Nanobody design against 5-hydroxyisourate hydrolase

This site on 5-hydroxyisourate hydrolase poses a problem of mixed chemistry. Leucines, prolines and a tyrosine lie among histidines, arginines and aspartates, so a binder must cover greasy patches without stripping water from polar groups it cannot pair with. All structures and statements about binding here come from computation, not experiment.

Target sequence: MVTHGLAGGGTGMISLSTHALDTLSGRPMQGLQVVLERFDGESWWEMSAAATNEDGRIREWPELEVSGLTAGRYRLTFDLQAWCQQHDRPVFFPEATLTFELDSSLPHYHIPLLFAGYGFSTYRGS

Starting nanobody: QVQLVESGGGLVQAGGSLRLSCAASGSIEDALAVGWYRQAPGKQRELVAAILLGGTIIYADSVKGRFTLSRDNAKNTVYLQMNSLKPEDTAVYYCNVMMDDVYWGQGTQVTVSS

Predicted structure:
Amino acid sequence: MVTHGLAGGGTGMISLSTHALDTLSGRPMQGLQVVLERFDGESWWEMSAAATNEDGRIREWPELEVSGLTAGRYRLTFDLQAWCQQHDRPVFFPEATLTFELDSSLPHYHIPLLFAGYGFSTYRGS
Amino acid sequence: QVQLVESGGGLVQAGGSLRLSCAASGSIEDALAVGWYRQAPGKQRELVAAILLGGTIIYADSVKGRFTLSRDNAKNTVYLQMNSLKPEDTAVYYCNVMMDDVYWGQGTQVTVSS
């Protein structure tokens, strides 16, 4: 049996979105750089990267618009340092990395980031 | 869609108390965050208090010890008890719920006179 290490970006039926919000201001985090990676059992492989739009959202990932994602372990890394520096905010968390499991029980996963400067929160949305 | 309706704002003398309520049109039990923000004239909207998923409550430093945030999931309602009010608390207070989307109420005015 062959493991599916790097095949995670193939013809999957799963989509992924995020929504980044600055809870201190109640405003979306526009221009936040986010990297999506898949774990192959040994290493992490970049699947895509995008910046959040004016509403603080990423709904479609470059190179994945047609193929989608397959079941597996993924992580999102949010570049908080760059965003905080652009907005004259202190940098305590230079990044936030959220690791999660996708499976075929849902066609879509929503993994938001609620950033509060010295804390952040996430949950699995729909 | 969830609609949020604030109530309980008004005019109060310094040192007084007010209780704000925010009624949601549907369940907010699974919300990632529920809480209150405020905006004084000429200032940016700022967080006052929020309950995060898992039960952690965050307060702005300026209101710690004076304001208490609570919720009643059976009534889909969020409350902000504001004690020892100061003129600096004068602002429009907005209810906020973060779940499948970010929802805001229309705002309720709180005016604290000296």

Residues are numbered sequentially along each chain, not by an antibody scheme. At the start, the nanobody's L32 and L53 both rest on target Y123, and its M98 on target L21 and T23. Framework residues Y37, L47 and W104 meet the target loop from T23 to G26. Each candidate applies swaps to the working design, the best nanobody so far, and is compared with it.

The first candidate, L32G/A33V, changes CDR1, where L32 lies against target P112, L114 and Y123 and A33 has no steady contact. Predicted affinity decreases, and no reliable pose emerges. Glycine removes a hydrophobic side chain from the interface, a plausible cost, although the valine may contribute.

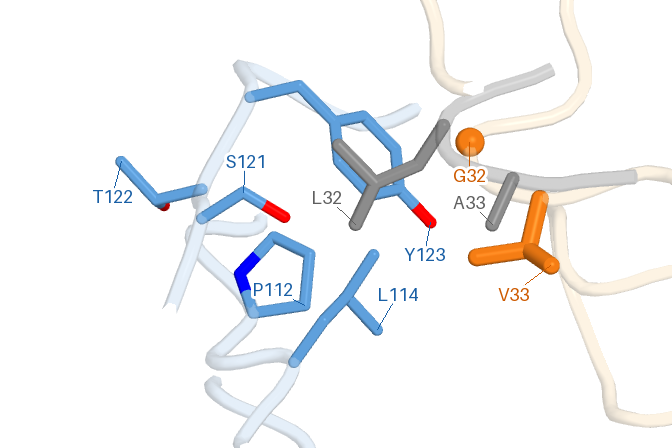
L32G/A33V near target P112, L114 and Y123, with old side chains gray, new ones orange and target residues blue. Only one of the repeated predictions is pictured each time, with dashes for its possible hydrogen bonds; the text counts only contacts that most of the models share.

L32V/A33F shortens the same contacting leucine and puts a ring on the idle alanine. It is predicted to bind worse, again without a trustworthy pose. Valine may fall short of the target, or phenylalanine may crowd the loop.

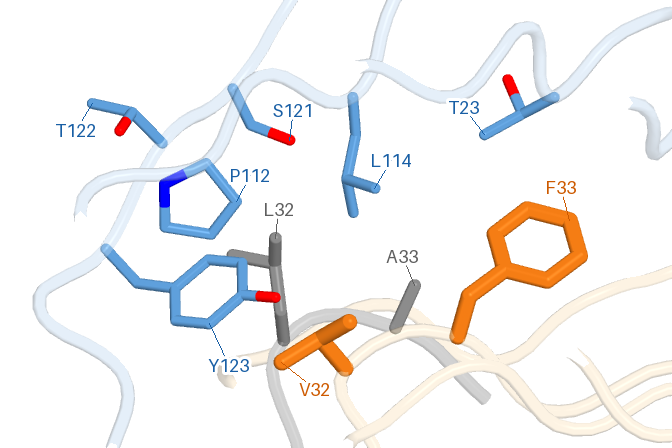
L32V/A33F beside target T23, P112, L114 and Y123.

A33T/D100K alters two residues without steady target contacts, reversing a charge in CDR3. It comes out behind in the prediction and cannot be docked with confidence, so contacts offer no explanation. The starting sequence remains the working design.

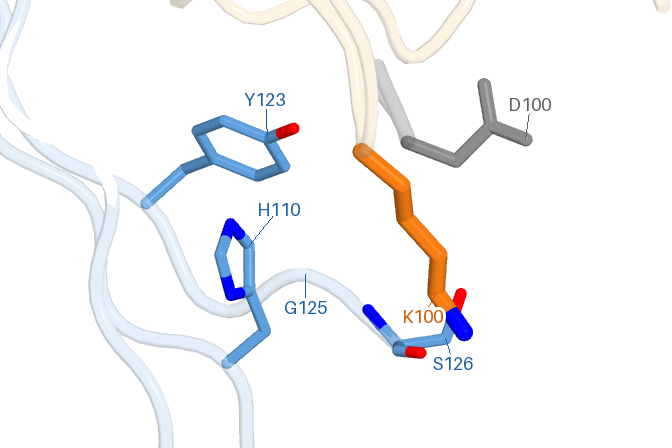
D100K, overlaid on the earlier pose, with target H110 and Y123.

L32E/L53M puts an acid in place of the leucine on target P112, L114 and Y123, and methionine in place of the CDR2 leucine on Y123. Predicted affinity increases, and this becomes the working design. E32 hydrogen-bonds to target H19, H110 and Y123 and packs against H19, L21 and Y123, while M53 keeps the tyrosine contact. A carboxylate suits these hydrogen-bond donors, making glutamate the likelier cause, though neither swap is tested alone.

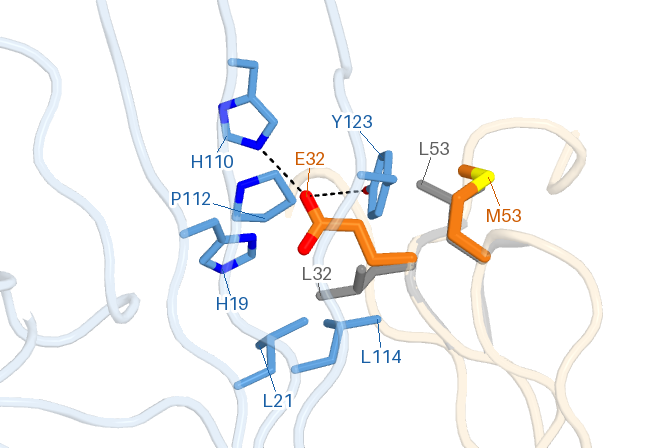
L32E/L53M, with the old binder overlaid on the new pose, near target H19, H110 and Y123.

In CDR3, D101G/V102T replaces an aspartate close to target D55 and a valine packed on target P28. The modelled interface improves, and both swaps are kept. G101 has no steady contact, and T102 only grazes target G26 and P28. Relief of repulsion between the two acids probably outweighs the lost packing.

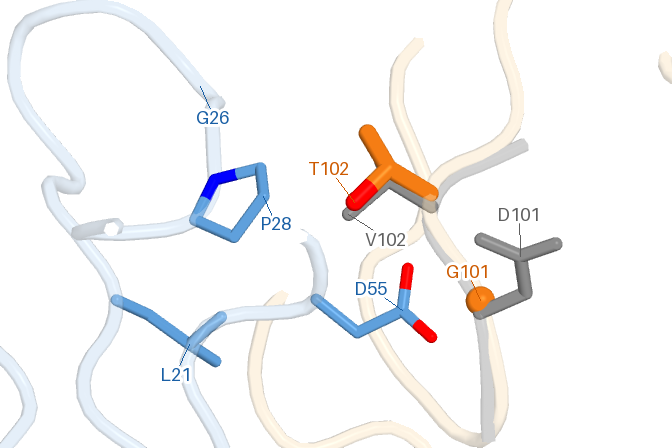
D101G/V102T with target G26, P28 and D55.

I57T makes a CDR2 residue with no steady target contact smaller and more polar. The prediction is essentially unchanged, and the swap is not adopted. Threonine also stays clear of the target, which likely explains the indifference.

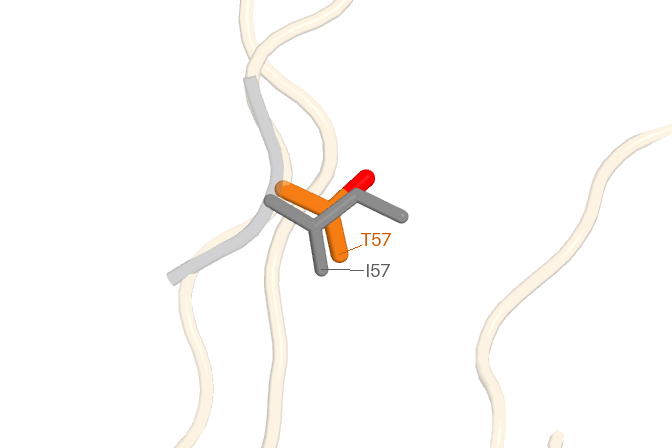
I57T, with no target residue near enough to draw.

E32D/D100N shortens the glutamate bonded to target H19, H110 and Y123 and neutralizes an aspartate that brushes target R57. The pair is expected to hurt. D32 retains the Y123 bond and L21 packing but loses both histidines, while N100 makes a backbone hydrogen bond with R57. Aspartate appears to have the charge for this site without the reach, though the asparagine may share the blame.

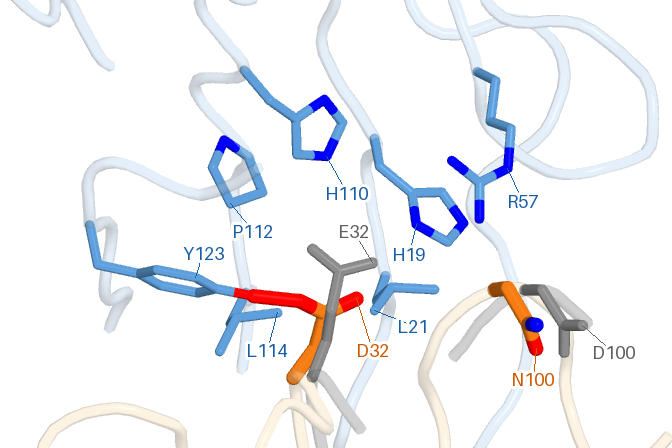
E32D/D100N among target H19, R57, H110 and Y123.

M53I/I58L exchanges hydrophobic residues in CDR2, where M53 lies on target Y123 and I58 skims target T23 and A116. It comes out level in the prediction and is set aside. The new side chains make the same contacts as the old, suggesting little preference between these shapes. The bond from binder E32 to target H110 disappears without an evident net cost.

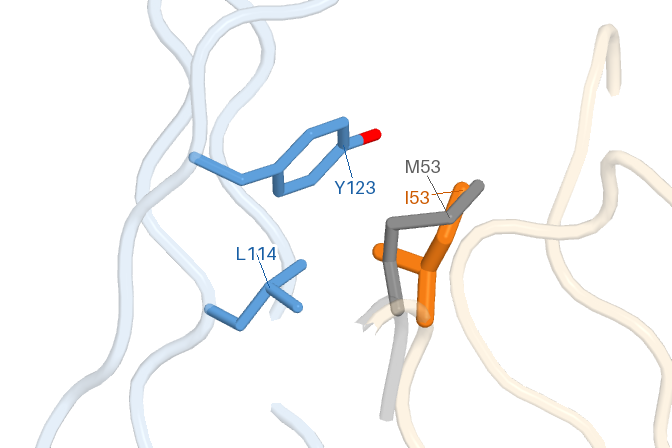
M53I next to target L114 and Y123.

D30G removes a CDR1 acid that has no steady partner on the target. Predicted affinity stays about the same, so D30 remains. Glycine makes no contact either, and this charge seems to matter little.

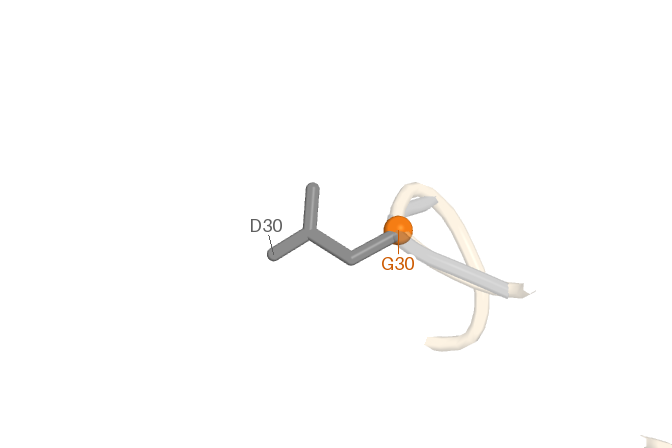
D30G, with no target residue within drawing range.

L52G deletes a CDR2 side chain packed against target T23 and L114. The candidate is predicted to bind better and becomes the working design. G52 only just reaches L114, and binder E32 loses its packing on target L21. Lost contacts do not explain a gain, but the leucine may have been propping the surfaces apart, or glycine may let the loop settle more comfortably.

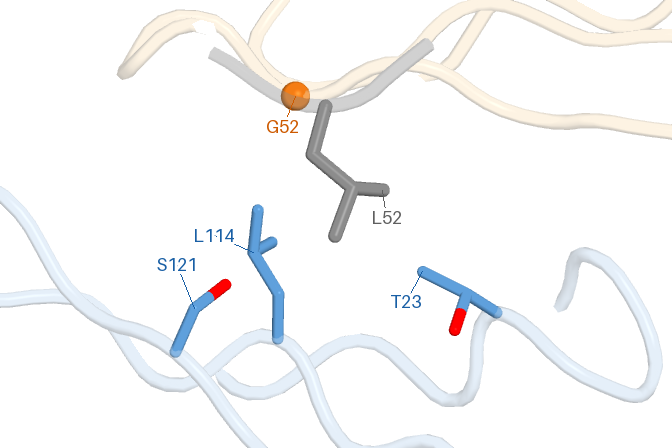
L52G facing target T23, L114 and S121.

E32Y/I58Q replaces the glutamate bonded to target H19, H110 and Y123, along with the isoleucine lightly touching target T23 and A116. The modelled interface deteriorates sharply, leaving no dependable pose. A bulky, neutral tyrosine probably cannot reproduce the carboxylate's bonds, although the glutamine's effect is not separable.

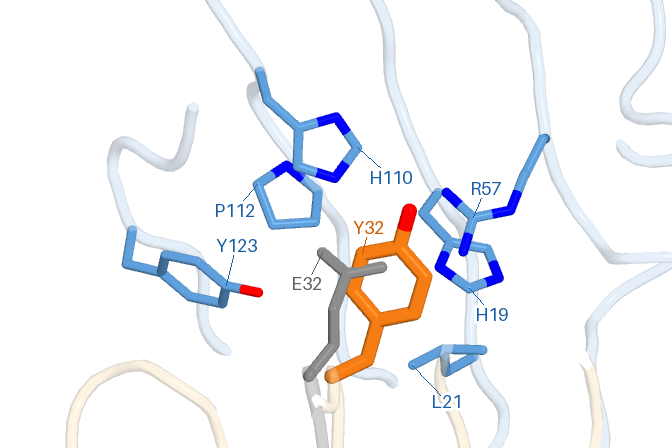
E32Y, overlaid on the earlier pose, near target H19, H110 and Y123.

G54K adds a long, positive side chain to CDR2 where glycine brushes target Y123. Predicted affinity decreases greatly. K54 does pack on the tyrosine, so added contact is no guarantee of benefit. The loop may need glycine's backbone freedom, or the charge may be unwelcome near target R124.

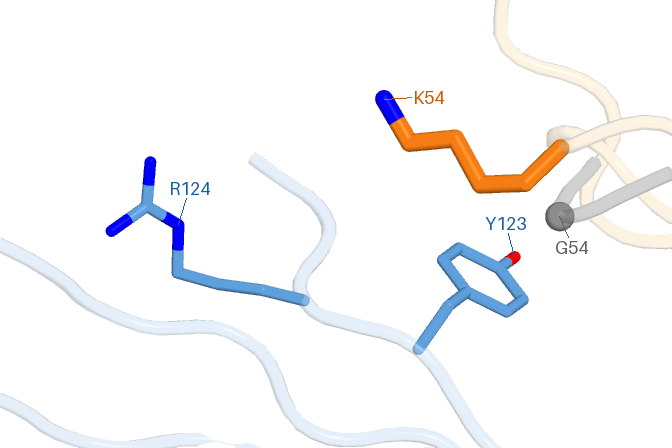
G54K beside target Y123 and R124.

G52V/G54K combines that lysine with a valine, replacing glycines that skim target Y123 and L114, respectively. It comes out far behind in the prediction. V52 packs on L114, K54 only grazes Y123, and binder E32 regains target L21 but loses its Y123 bond. Since lysine alone is so costly, this shows only that valine does not rescue it.

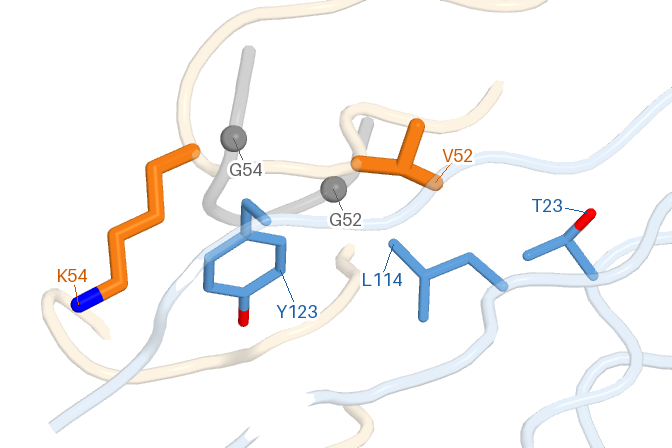
G52V/G54K with target T23, L114 and Y123.

M53G/D100E removes the methionine lying on target Y123 and lengthens the aspartate that brushes target R57. The pair is expected to help and joins the working design. G53 makes only faint contact with target L114 and Y123, while E100 forms a salt bridge with target R59, despite lying near the acidic D55. The longer reach plausibly permits that bridge, and a slimmer CDR2 may contribute as well.

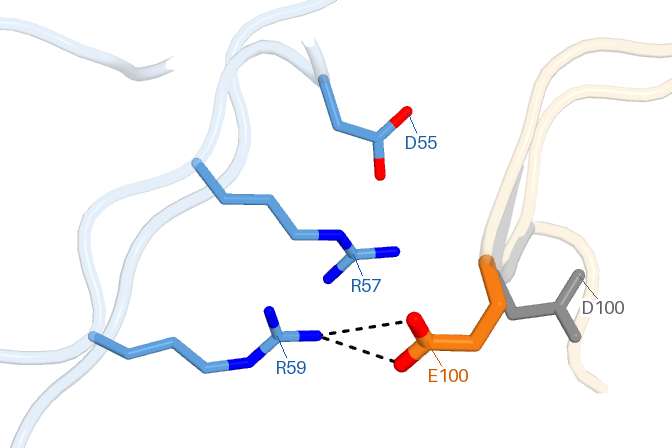
D100E among target D55, R57 and R59.

G53I/E100D adds a branched side chain to the glycine near target L114 and Y123 and shortens the glutamate paired with target R59. It is predicted to bind much worse. I53 packs on Y123, and D100 returns to grazing R57. Close like-charge pairings ease, both with target D55 and between binder R45 and target R27, but apparently cannot offset the lost bridge and added bulk.

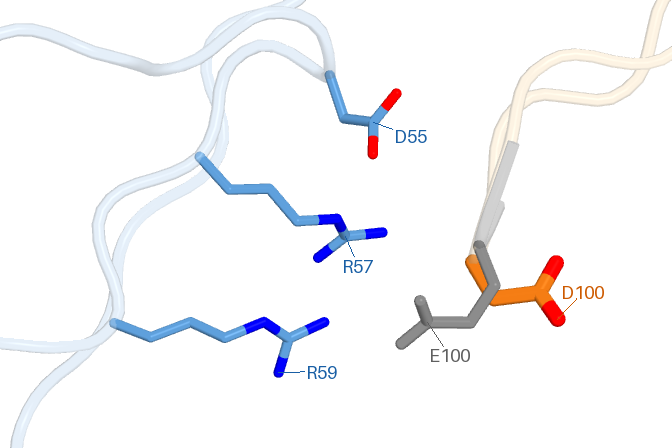
E100D with target D55, R57 and R59.

G54R/G101F enlarges two glycines, one just touching target Y123 and the other target D55. Predicted affinity decreases steeply. R54 packs on the tyrosine, while F101 gains nothing beyond a faint contact with D55. Arginine echoes the lysine result, suggesting the same problem at position 54, though phenylalanine may add to it.

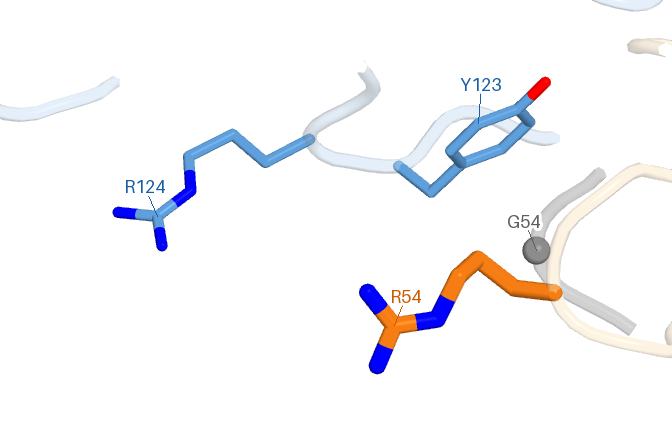
G54R near target Y123 and R124.

N96L replaces a CDR3 asparagine that hydrogen-bonds to the backbone of target G26. The modelled interface deteriorates. L96 packs on G26 but cannot supply the bond, and binder Y37 loses both its own G26 bond and its packing on target S25. Binder M98 gains contact with target P28 and R45 moves away from target R27, yet the polar network seems to be worth more.

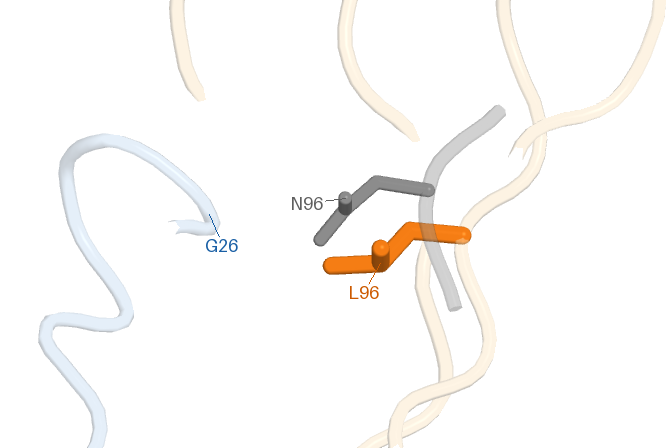
N96L against target G26.

A33T/G52P enlarges an alanine that skims target L21 and puts a rigid ring at the glycine by target L114. This is expected to hurt badly. T33 lightly touches target L21, T23 and L114, and P52 packs on L114. Binder E32 and M98 gain packing, but the bond from N96 to target G26 and the bridge from E100 to target R59 both vanish. Crowding or stiffening may shift the whole nanobody off its polar partners.

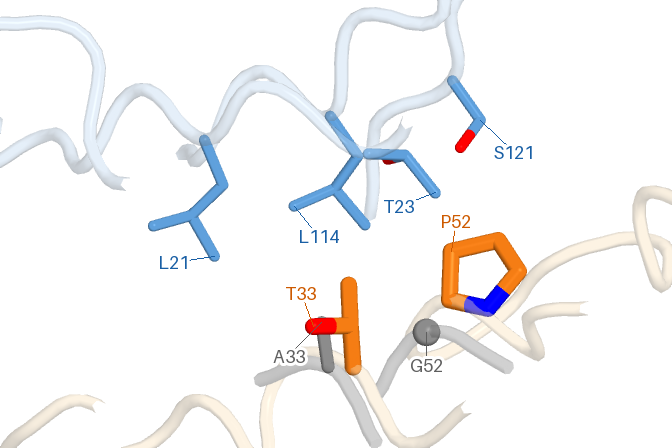
A33T/G52P with target L21, T23 and L114.

G53I/M99R changes the glycine near target L114 and Y123 and a methionine that makes a backbone hydrogen bond with target R57. It falls far behind in the prediction. I53 packs on Y123, R99 keeps the backbone bond, and binder E32 regains target L21. However, binder N96, M98 and E100 lose their respective contacts with target G26, R27 and R59. Bulk at 53 or a positive charge beside the target's arginines could each be responsible.

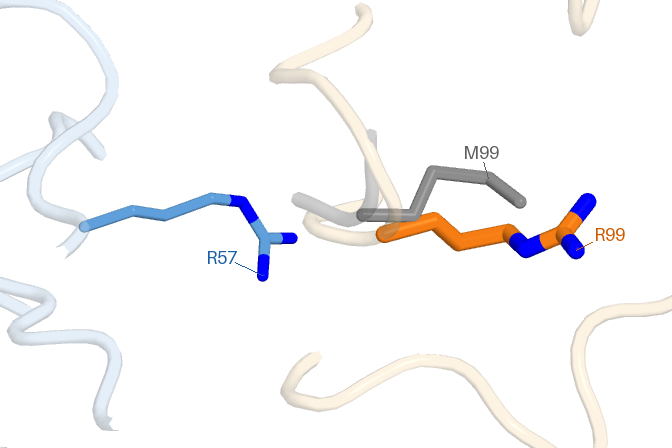
M99R beside target R57.

The best design overall carries L32E/L52G/L53G/D100E/D101G/V102T. It is predicted to bind far better than the start, with a confidently modelled interface.

Final nanobody: QVQLVESGGGLVQAGGSLRLSCAASGSIEDAEAVGWYRQAPGKQRELVAAIGGGGTIIYADSVKGRFTLSRDNAKNTVYLQMNSLKPEDTAVYYCNVMMEGTYWGQGTQVTVSS

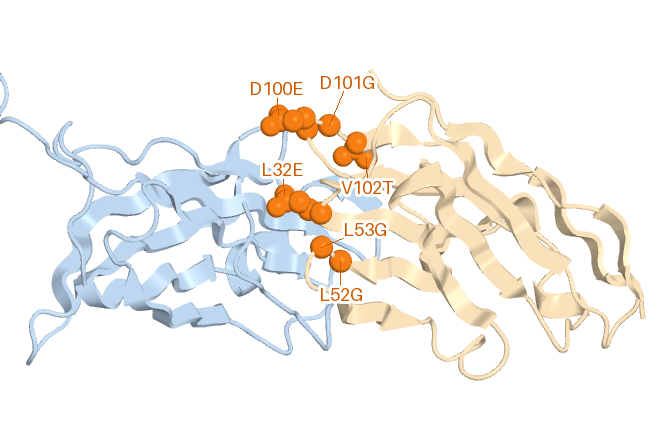
The final complex, with the target pale blue, the binder pale orange and side chains that differ from the start as orange spheres.

The predictions favor long acids at both binder positions 32 and 100, with E32 bonding to target H19 and H110 and E100 pairing with target R59. Candidates that shorten either glutamate fare worse, though always alongside another swap. An acid is probably best avoided at binder position 101, near target D55.

Between those anchors, the predictions favor hydrogen bonds to the target's backbone, from binder Y37 to T23 and G26 and from binder N96 to G26, where leucine is a poorer substitute. Binder M99 adds a backbone bond with target R57. Hydrophobic cover comes from binder M98 on target L21, G26 and R27, L47 on target L24, and W104 on target G26. Of these, only N96 is varied alone.

Opposite target L114 and Y123, the predictions favor glycines at binder positions 52 to 54, with single-swap evidence at 52 and 54. Positions 30 and 57 appear tolerant, whereas every candidate that enlarges A33 falls behind, always with a second swap present. The main things to avoid are long positive side chains at 54 and extra CDR2 packing that comes at the expense of the polar contacts.